Interviewer: Which surface of the target, a Sel1 repeat family protein from Streptomyces, does this minibinder cover?

Designer: A mostly helical face, running from an exposed loop across a hydrophobic patch to a cluster of acidic side chains. All structures and binding changes here are computed, and none is confirmed by measurement.

Interviewer: The target's sequence is: MSVPATPDAALWRLVRAAYDDGHPISMQDAARAAELGYVQGMVVYGIGLGNVGRDAEAEGWLRRSITHGDPMGSVALGTLYLDRGDLDEAERVIRPVAESGNAGAKEALAEIRQRRAARR

The starting binder is: MTKEEILEAIKEIKELREKGIVVINPEDKKILEEIEKLSEKERKEVLEEAVKIDGRDLRAAIYMFGGENSKVAKDFLKVLKKLR

Backbone model:
Amino acid sequence: MSVPATPDAALWRLVRAAYDDGHPISMQDAARAAELGYVQGMVVYGIGLGNVGRDAEAEGWLRRSITHGDPMGSVALGTLYLDRGDLDEAERVIRPVAESGNAGAKEALAEIRQRRAARR
Amino acid sequence: MTKEEILEAIKEIKELREKGIVVINPEDKKILEEIEKLSEKERKEVLEEAVKIDGRDLRAAIYMFGGENSKVAKDFLKVLKKLR
Repeated sequence: MSVPATPDAALWRLVRAAYDDGHPISMQDAARAAELGYVQGMVVYGIGLGNVGRDAEAEGWLRRSITHGDPMGSVALGTLYLDRGDLDEAERVIRPVAESGNAGAKEALAEIRQRRAARR
Repeated sequence: MTKEEILEAIKEIKELREKGIVVINPEDKKILEEIEKLSEKERKEVLEEAVKIDGRDLRAAIYMFGGENSKVAKDFLKVLKKLR
């Protein structure tokens, strides 16, 4: 369950609005949601951390979201690894999502192949 | 949207992100849809400039919100190869 036992209903709504509808959310609110165990908050906060270059923290939160089966978390983490040039880790998180039919993950695999070919 | 309007929207989102405001979807999806509508020449021009503005977050948006057989995703890969 992504809603905590003593929920902050307003925070939950902000996180869902950001995750589902693209409404802006502050890093502080995203962090609170992630820390409360909201999977969607983990994804939103992880993406936000990556946006400001806090990559190790981003990786940690996105890995947590993936343990709950969130494909957006997998694609986000894979792109963080691609940015870093870590093609092996990128493929490891992207391939299962691509094999399940996710179109964006398939395109991420195409970038991985292109970059491997360019490295020789 | 025009090329210029698309690039300005990308800059505005980047400025929000630099202020610690997270913006992840459908705004990125709408921008990708507008890029998809451009001619191939204009699409590549926009993508080359967009990579300079916010290439890291652009990659994420393309892969998270790009559709099946996306022209944007394919042209993005060509732009990345050219700029490498």

What does the binder mutation Asn25→Phe do?

Designer: This loop asparagine hydrogen-bonds to the backbone of target Tyr19 and Gly22. Predicted binding is essentially unchanged, so the starting design stays. Phenylalanine only grazes Gly22, while binder Pro26 gains contact with target Pro24. The lost hydrogen bonds seem dispensable.

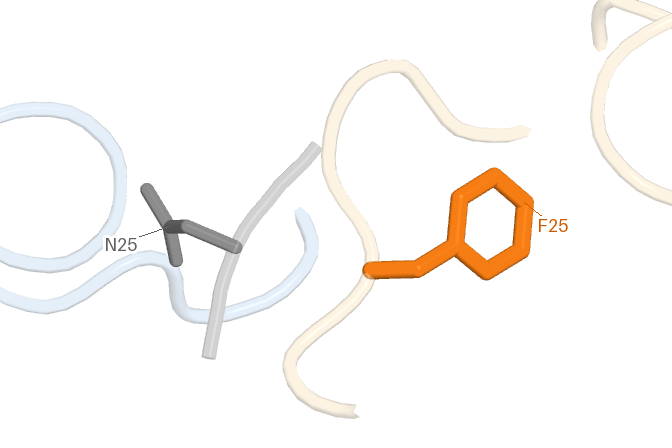
Asn25→Phe, with no target residue near enough to draw; close-ups show the old side chain in gray, the new in orange and target residues in blue. Dashes in these pictures mark polar contacts in a single prediction; the description keeps to bonds found in a majority of the models.

Interviewer: What about Ala73→Phe?

Designer: Ala73, in the binder's fifth helix, rests against target Glu107. The mutation is predicted to destabilize the complex. The ring reaches target Ala110 as well, but binder Ile21 loses target Ser26 and binder Met64 loses target Val75. In this setting, the ring may shift how the binder sits.

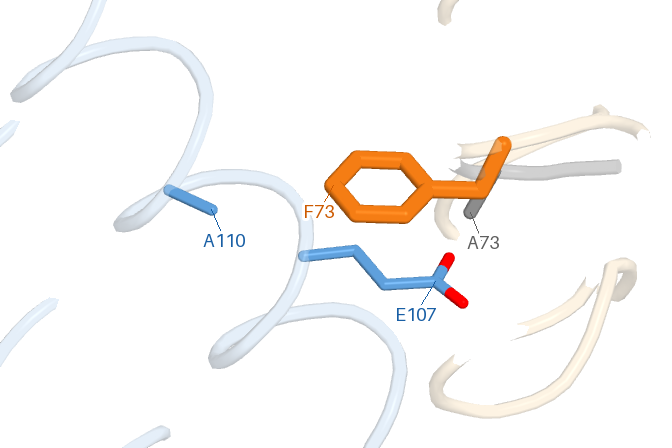
Ala73→Phe beside target Glu107 and Ala110.

Interviewer: And Pro26→Tyr + Ala61→Tyr?

Designer: Pro26, in the second helix, lies against target Asp21 and Gly22; Ala61, in the fourth, has no lasting target contact. Predicted binding is about the same. Tyr26 merely brushes the proline's partners and Tyr61 skims target Asn51, so the rings probably bury little surface.

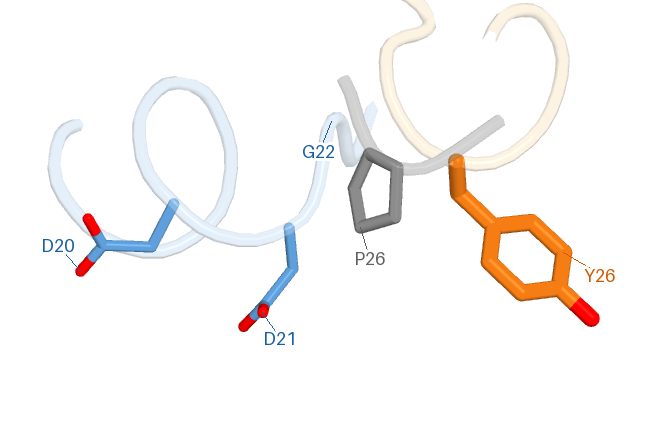
Pro26→Tyr near target Asp20, Asp21 and Gly22.

Interviewer: How does Ile21→Val + Ala73→Ser fare?

Designer: Ile21, in the binder's loop, sits against target Pro24 and Ser26, and Ala73 against target Glu107. Predicted binding is reduced. Serine keeps its contact, but valine only grazes target Pro24 and Ile25, and binder Val23 loses Pro24. Looser loop packing could contribute, though neither mutation can be singled out.

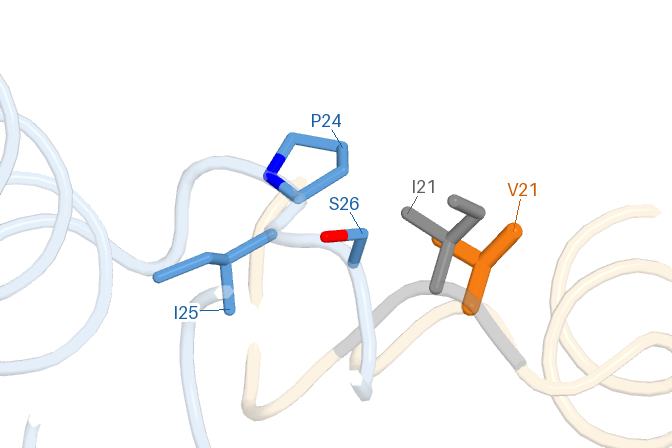
Ile21→Val near target Pro24, Ile25 and Ser26.

Interviewer: What happens with Tyr63→Lys + Ala73→Glu?

Designer: Tyr63, in the fourth helix, nestles among target Thr79, Glu107, Ala108 and Glu111, and hydrogen-bonds to Glu111. Ala73 adjoins Glu107. The pair is predicted to destabilize the complex severely, leaving no reliable binding geometry. Removing the ring or placing an acid beside Glu107 could each be costly.

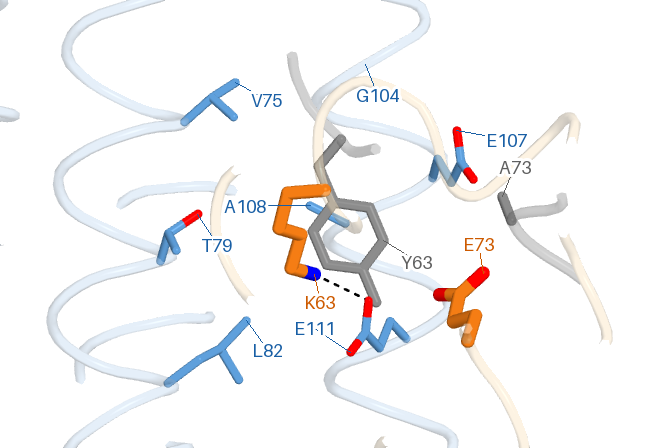
Tyr63→Lys + Ala73→Glu, with target residues including Thr79, Glu107, Ala108 and Glu111.

Interviewer: And Ala73→Lys by itself?

Designer: This puts a positive charge where alanine meets target Glu107. Predicted binding is greatly reduced, and the binder's placement becomes uncertain. No contacts are available to explain it, but a nearby opposite charge is apparently not enough.

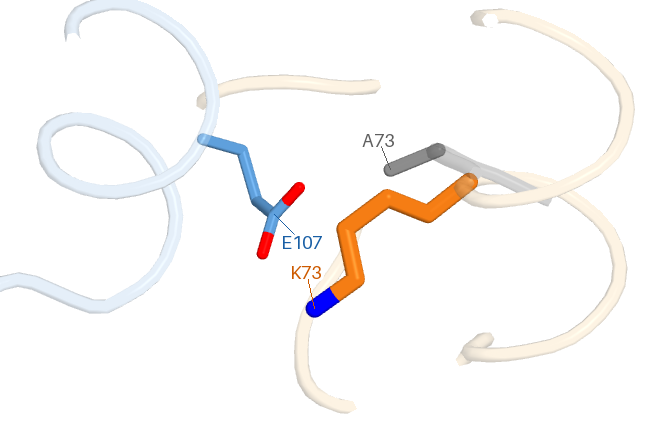
Ala73→Lys beside target Glu107.

Interviewer: What does Arg59→Asp do?

Designer: Arg59, in the fourth helix, forms salt bridges with target Asp83 and Glu111 and lies along Thr79 and Leu82, although target Arg115 is close. The reversal is predicted to destabilize the complex strongly, with no dependable docked structure. Aspartate probably turns attraction to those acids into repulsion, and is too short to replace the packing.

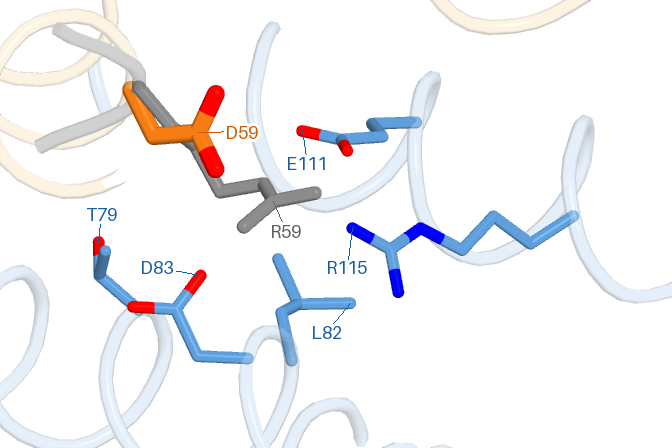
Arg59→Asp among target Thr79, Leu82, Asp83, Glu111 and Arg115.

Interviewer: How about Leu77→Phe?

Designer: Leu77, in the fifth helix, leans on target Glu111, and its backbone hydrogen-bonds to target Gln114. Predicted binding is sharply reduced. Phenylalanine still meets Glu111, but the hydrogen bond goes, and binder Arg59 stops packing against target Leu82 and Glu111. The rigid ring may disturb the fit of both helices.

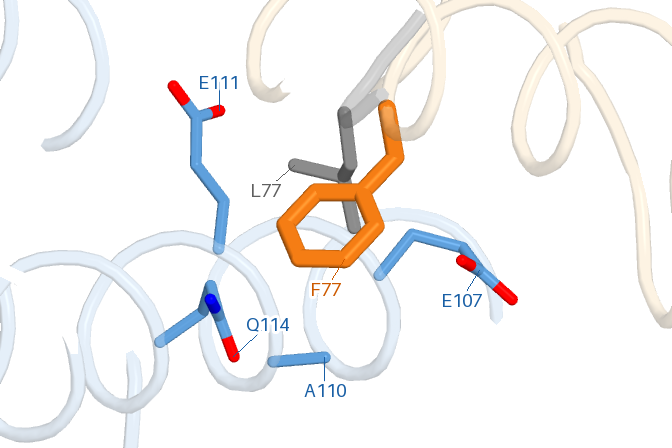
Leu77→Phe near target Glu107, Ala110, Glu111 and Gln114.

Interviewer: And Ala73→Arg?

Designer: Again the alanine against target Glu107 is replaced. This variant is predicted to destabilize the complex. Arginine touches target Ala103 and Glu107 without forming a salt bridge, so its charge seems to earn little. The contacts don't otherwise explain the loss.

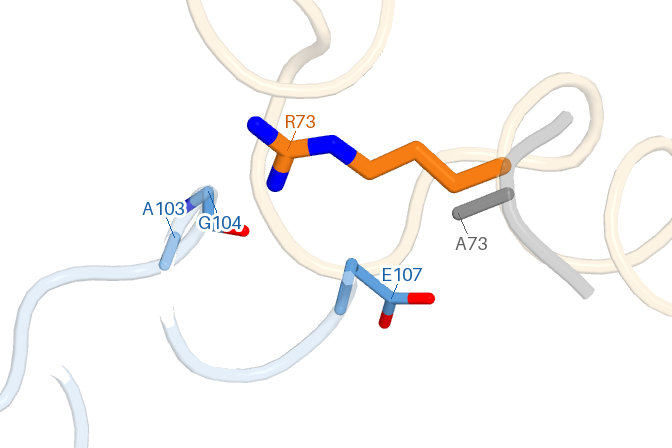
Ala73→Arg near target Ala103, Gly104 and Glu107.

Interviewer: What comes of Gly20→Tyr + Ile21→Gly?

Designer: In the binder's loop, Gly20 makes a backbone hydrogen bond with target Met27, and Ile21 contacts target Pro24 and Ser26. Predicted binding is heavily reduced, and no trustworthy arrangement emerges. Glycine allows backbone angles that tyrosine disfavors, so changing position 20 may distort the loop, but this variant cannot separate the mutations.

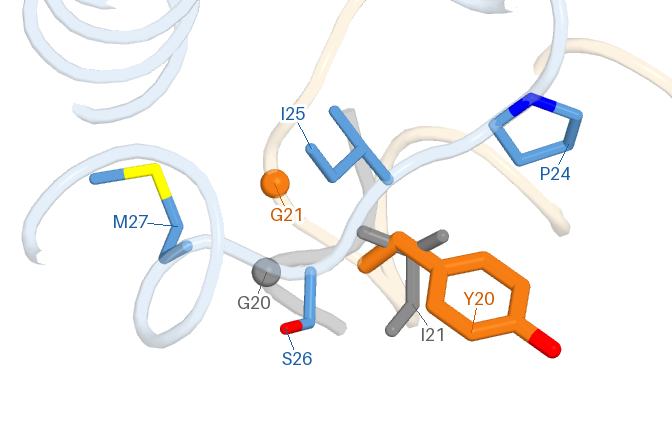
Gly20→Tyr + Ile21→Gly by target Pro24, Ile25, Ser26 and Met27.

Interviewer: What about Tyr63→Phe?

Designer: This keeps the ring that lies among target Thr79, Glu107 and Ala108, and removes the hydroxyl that bonds to target Glu111. It is predicted to destabilize the complex greatly, with the binding position unresolved. Since only the hydroxyl differs, its hydrogen bond is likely important.

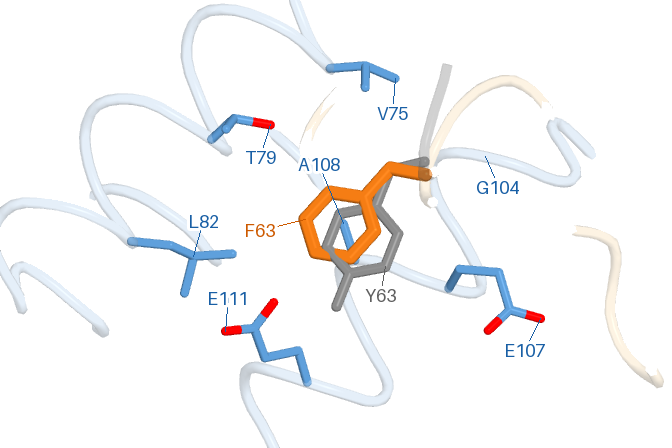
Tyr63→Phe amid target Thr79, Glu107, Ala108 and Glu111.

Interviewer: And Ile53→Lys + Tyr63→Phe?

Designer: Ile53, in the third helix, makes no consistent target contact, while Tyr63 bonds to target Glu111. Predicted binding is again greatly reduced, without a credible docked model. Tyr63→Phe does that alone, so all we learn about the lysine is that it offers no rescue.

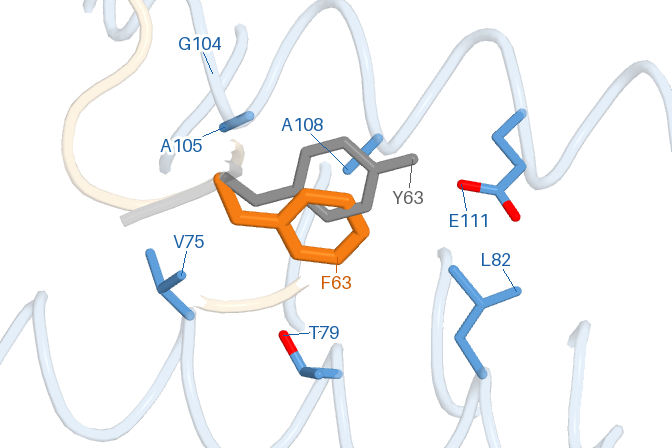
Tyr63→Phe in the paired variant, near target Thr79, Ala108 and Glu111.

Interviewer: How does Ala73→Tyr do?

Designer: A large ring with a polar tip replaces the methyl group against target Glu107. Predicted binding is strongly reduced, and the binder finds no convincing placement. That is a bigger loss than with phenylalanine, so the hydroxyl may be poorly accommodated, though no contacts show how.

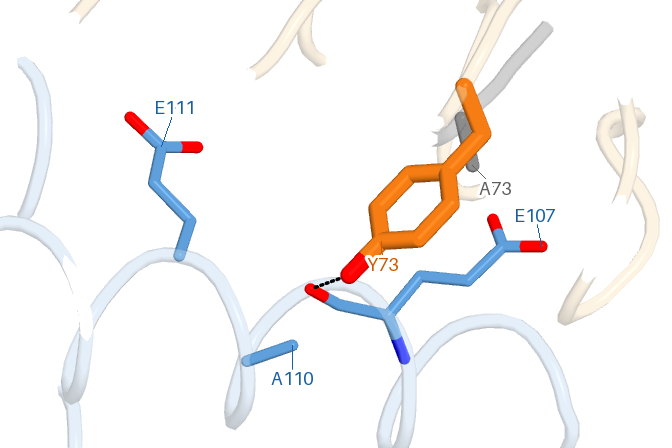
Ala73→Tyr near target Glu107, Ala110 and Glu111.

Interviewer: And Tyr63→Asn?

Designer: The tyrosine both fills the space by target Thr79 and Ala108 and bonds to target Glu111. Asparagine is predicted to destabilize the complex severely, leaving the geometry uncertain. It can donate hydrogen bonds but is probably too short. Together with phenylalanine, it suggests that the site needs both ring and hydroxyl.

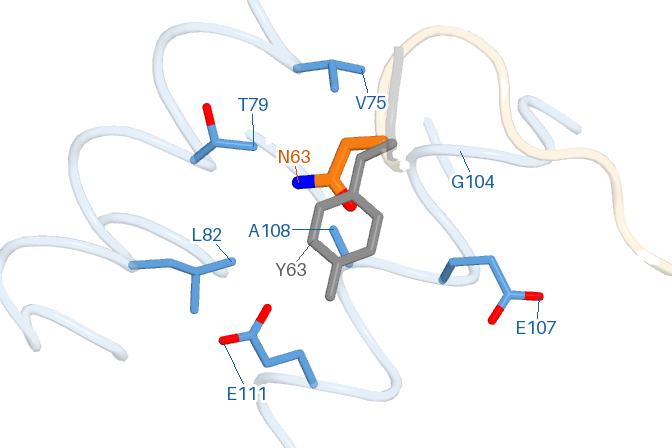
Tyr63→Asn, laid onto the earlier design's pose, among target Thr79, Glu107, Ala108 and Glu111.

Interviewer: What does Glu27→Asp change?

Designer: Glu27, in the second helix, only skims target Gly22. Predicted binding is effectively unchanged, and the starting design remains the best design so far. Aspartate keeps the charge but has no persistent target contact, as might be expected at the interface's edge.

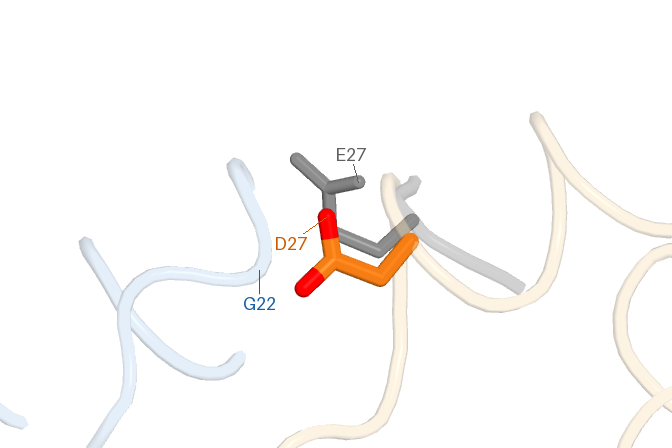
Glu27→Asp near target Gly22.

Interviewer: How about Ile21→Gly + Ala60→Gln?

Designer: Ile21 rests on target Pro24 and Ser26, and Ala60, in the fourth helix, on target Thr79. Predicted binding is improved, making this the best design so far, and both mutations carry forward. Gln60 reaches target Ile47, while Gly21 only brushes target Ile25, Ser26 and Met27. The loop also slides: binder Val23 takes over from Val22 in backbone bonding to target Ile25, binder Val22 meets target Pro24, and binder Gly20 loses its bond to Met27. Glycine's flexibility may allow this while glutamine fills space, but neither can be credited alone.

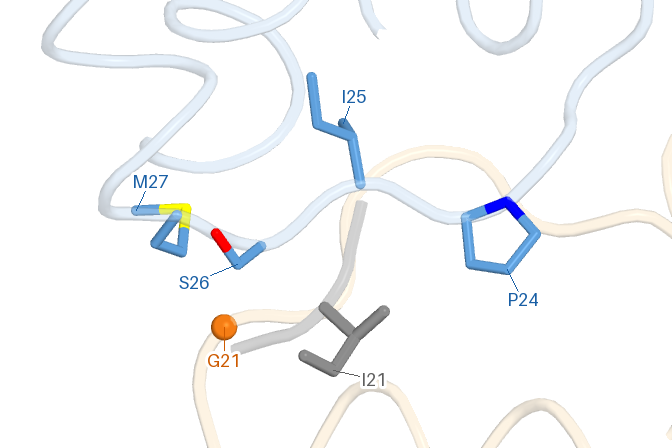
Ile21→Gly by target Pro24, Ile25, Ser26 and Met27.

Interviewer: And Ala73→Phe on that design?

Designer: Ala73 still sits against target Glu107. Here the mutation is predicted to stabilize the complex, and it is kept. The ring lies on Glu107, binder Asp57 gains a hydrogen bond to target Asn51, and the backbone of binder Gly67 gains one to Glu107, although binder Tyr63 loses target Gly104. The same mutation reduced predicted binding in the starting design, so the changes at 21 and 60 may seat the binder in a way that accommodates it.

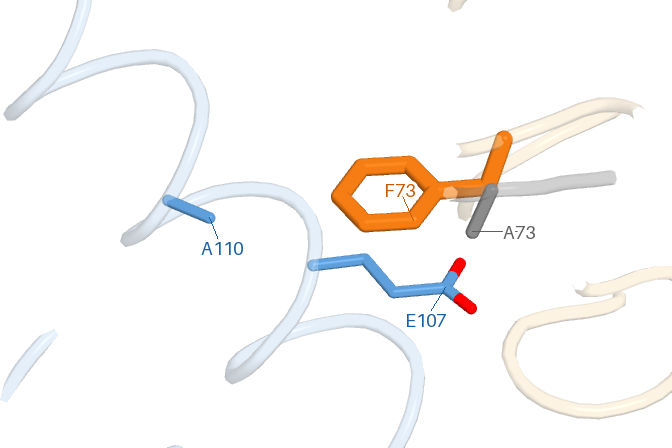
Ala73→Phe in the design carrying Gly21 and Gln60, beside target Glu107 and Ala110.

Interviewer: Which design is best overall?

Designer: The one with Ile21→Gly + Ala60→Gln + Ala73→Phe. Its predicted binding is improved over the start, and its interface is modelled with confidence. Its sequence is: MTKEEILEAIKEIKELREKGGVVINPEDKKILEEIEKLSEKERKEVLEEAVKIDGRDLRQAIYMFGGENSKVFKDFLKVLKKLR

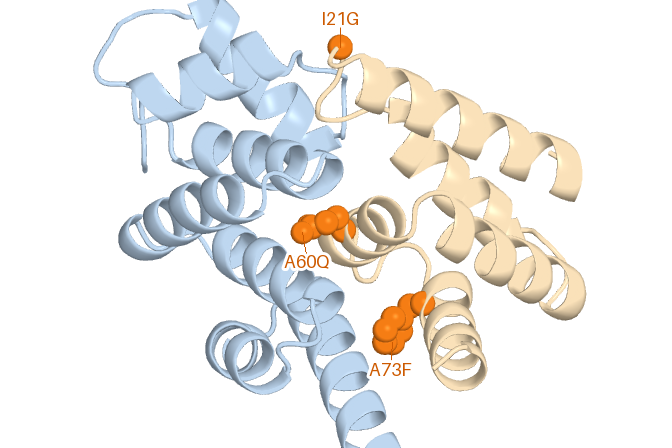
The final complex, with the target pale blue, the binder pale orange and side chains that differ from the start as orange spheres.

Interviewer: So what does this target want from a binder?

Designer: At the acidic cluster, the predictions favor arginine at binder position 59, bridging target Asp83 and Glu111, and tyrosine at 63, supplying both a ring and a hydrogen bond to Glu111. Leucine suits 77. Binder Arg56 also pairs with target Asp55 and Asp83, though it is never varied.

Across the hydrophobic patch, the final model has binder Val23 against target Met27, Val44 and Gly48, with its backbone bonded to Ile25. Binder Gln60 lies against target Ile47, Ala76 and Thr79 and bonds to the backbone of Ala76. The predictions favor that glutamine together with glycine at 21, and phenylalanine at 73 only in their company. Binder positions 25, 26, 27 and 61 appear tolerant of the changes tried.

They argue against an acid at 59, phenylalanine or asparagine at 63, phenylalanine at 77, and tyrosine at 20 paired with glycine at 21. In the starting design they also disfavor lysine, arginine and aromatic rings at 73, a position whose preference depends on the rest of the binder.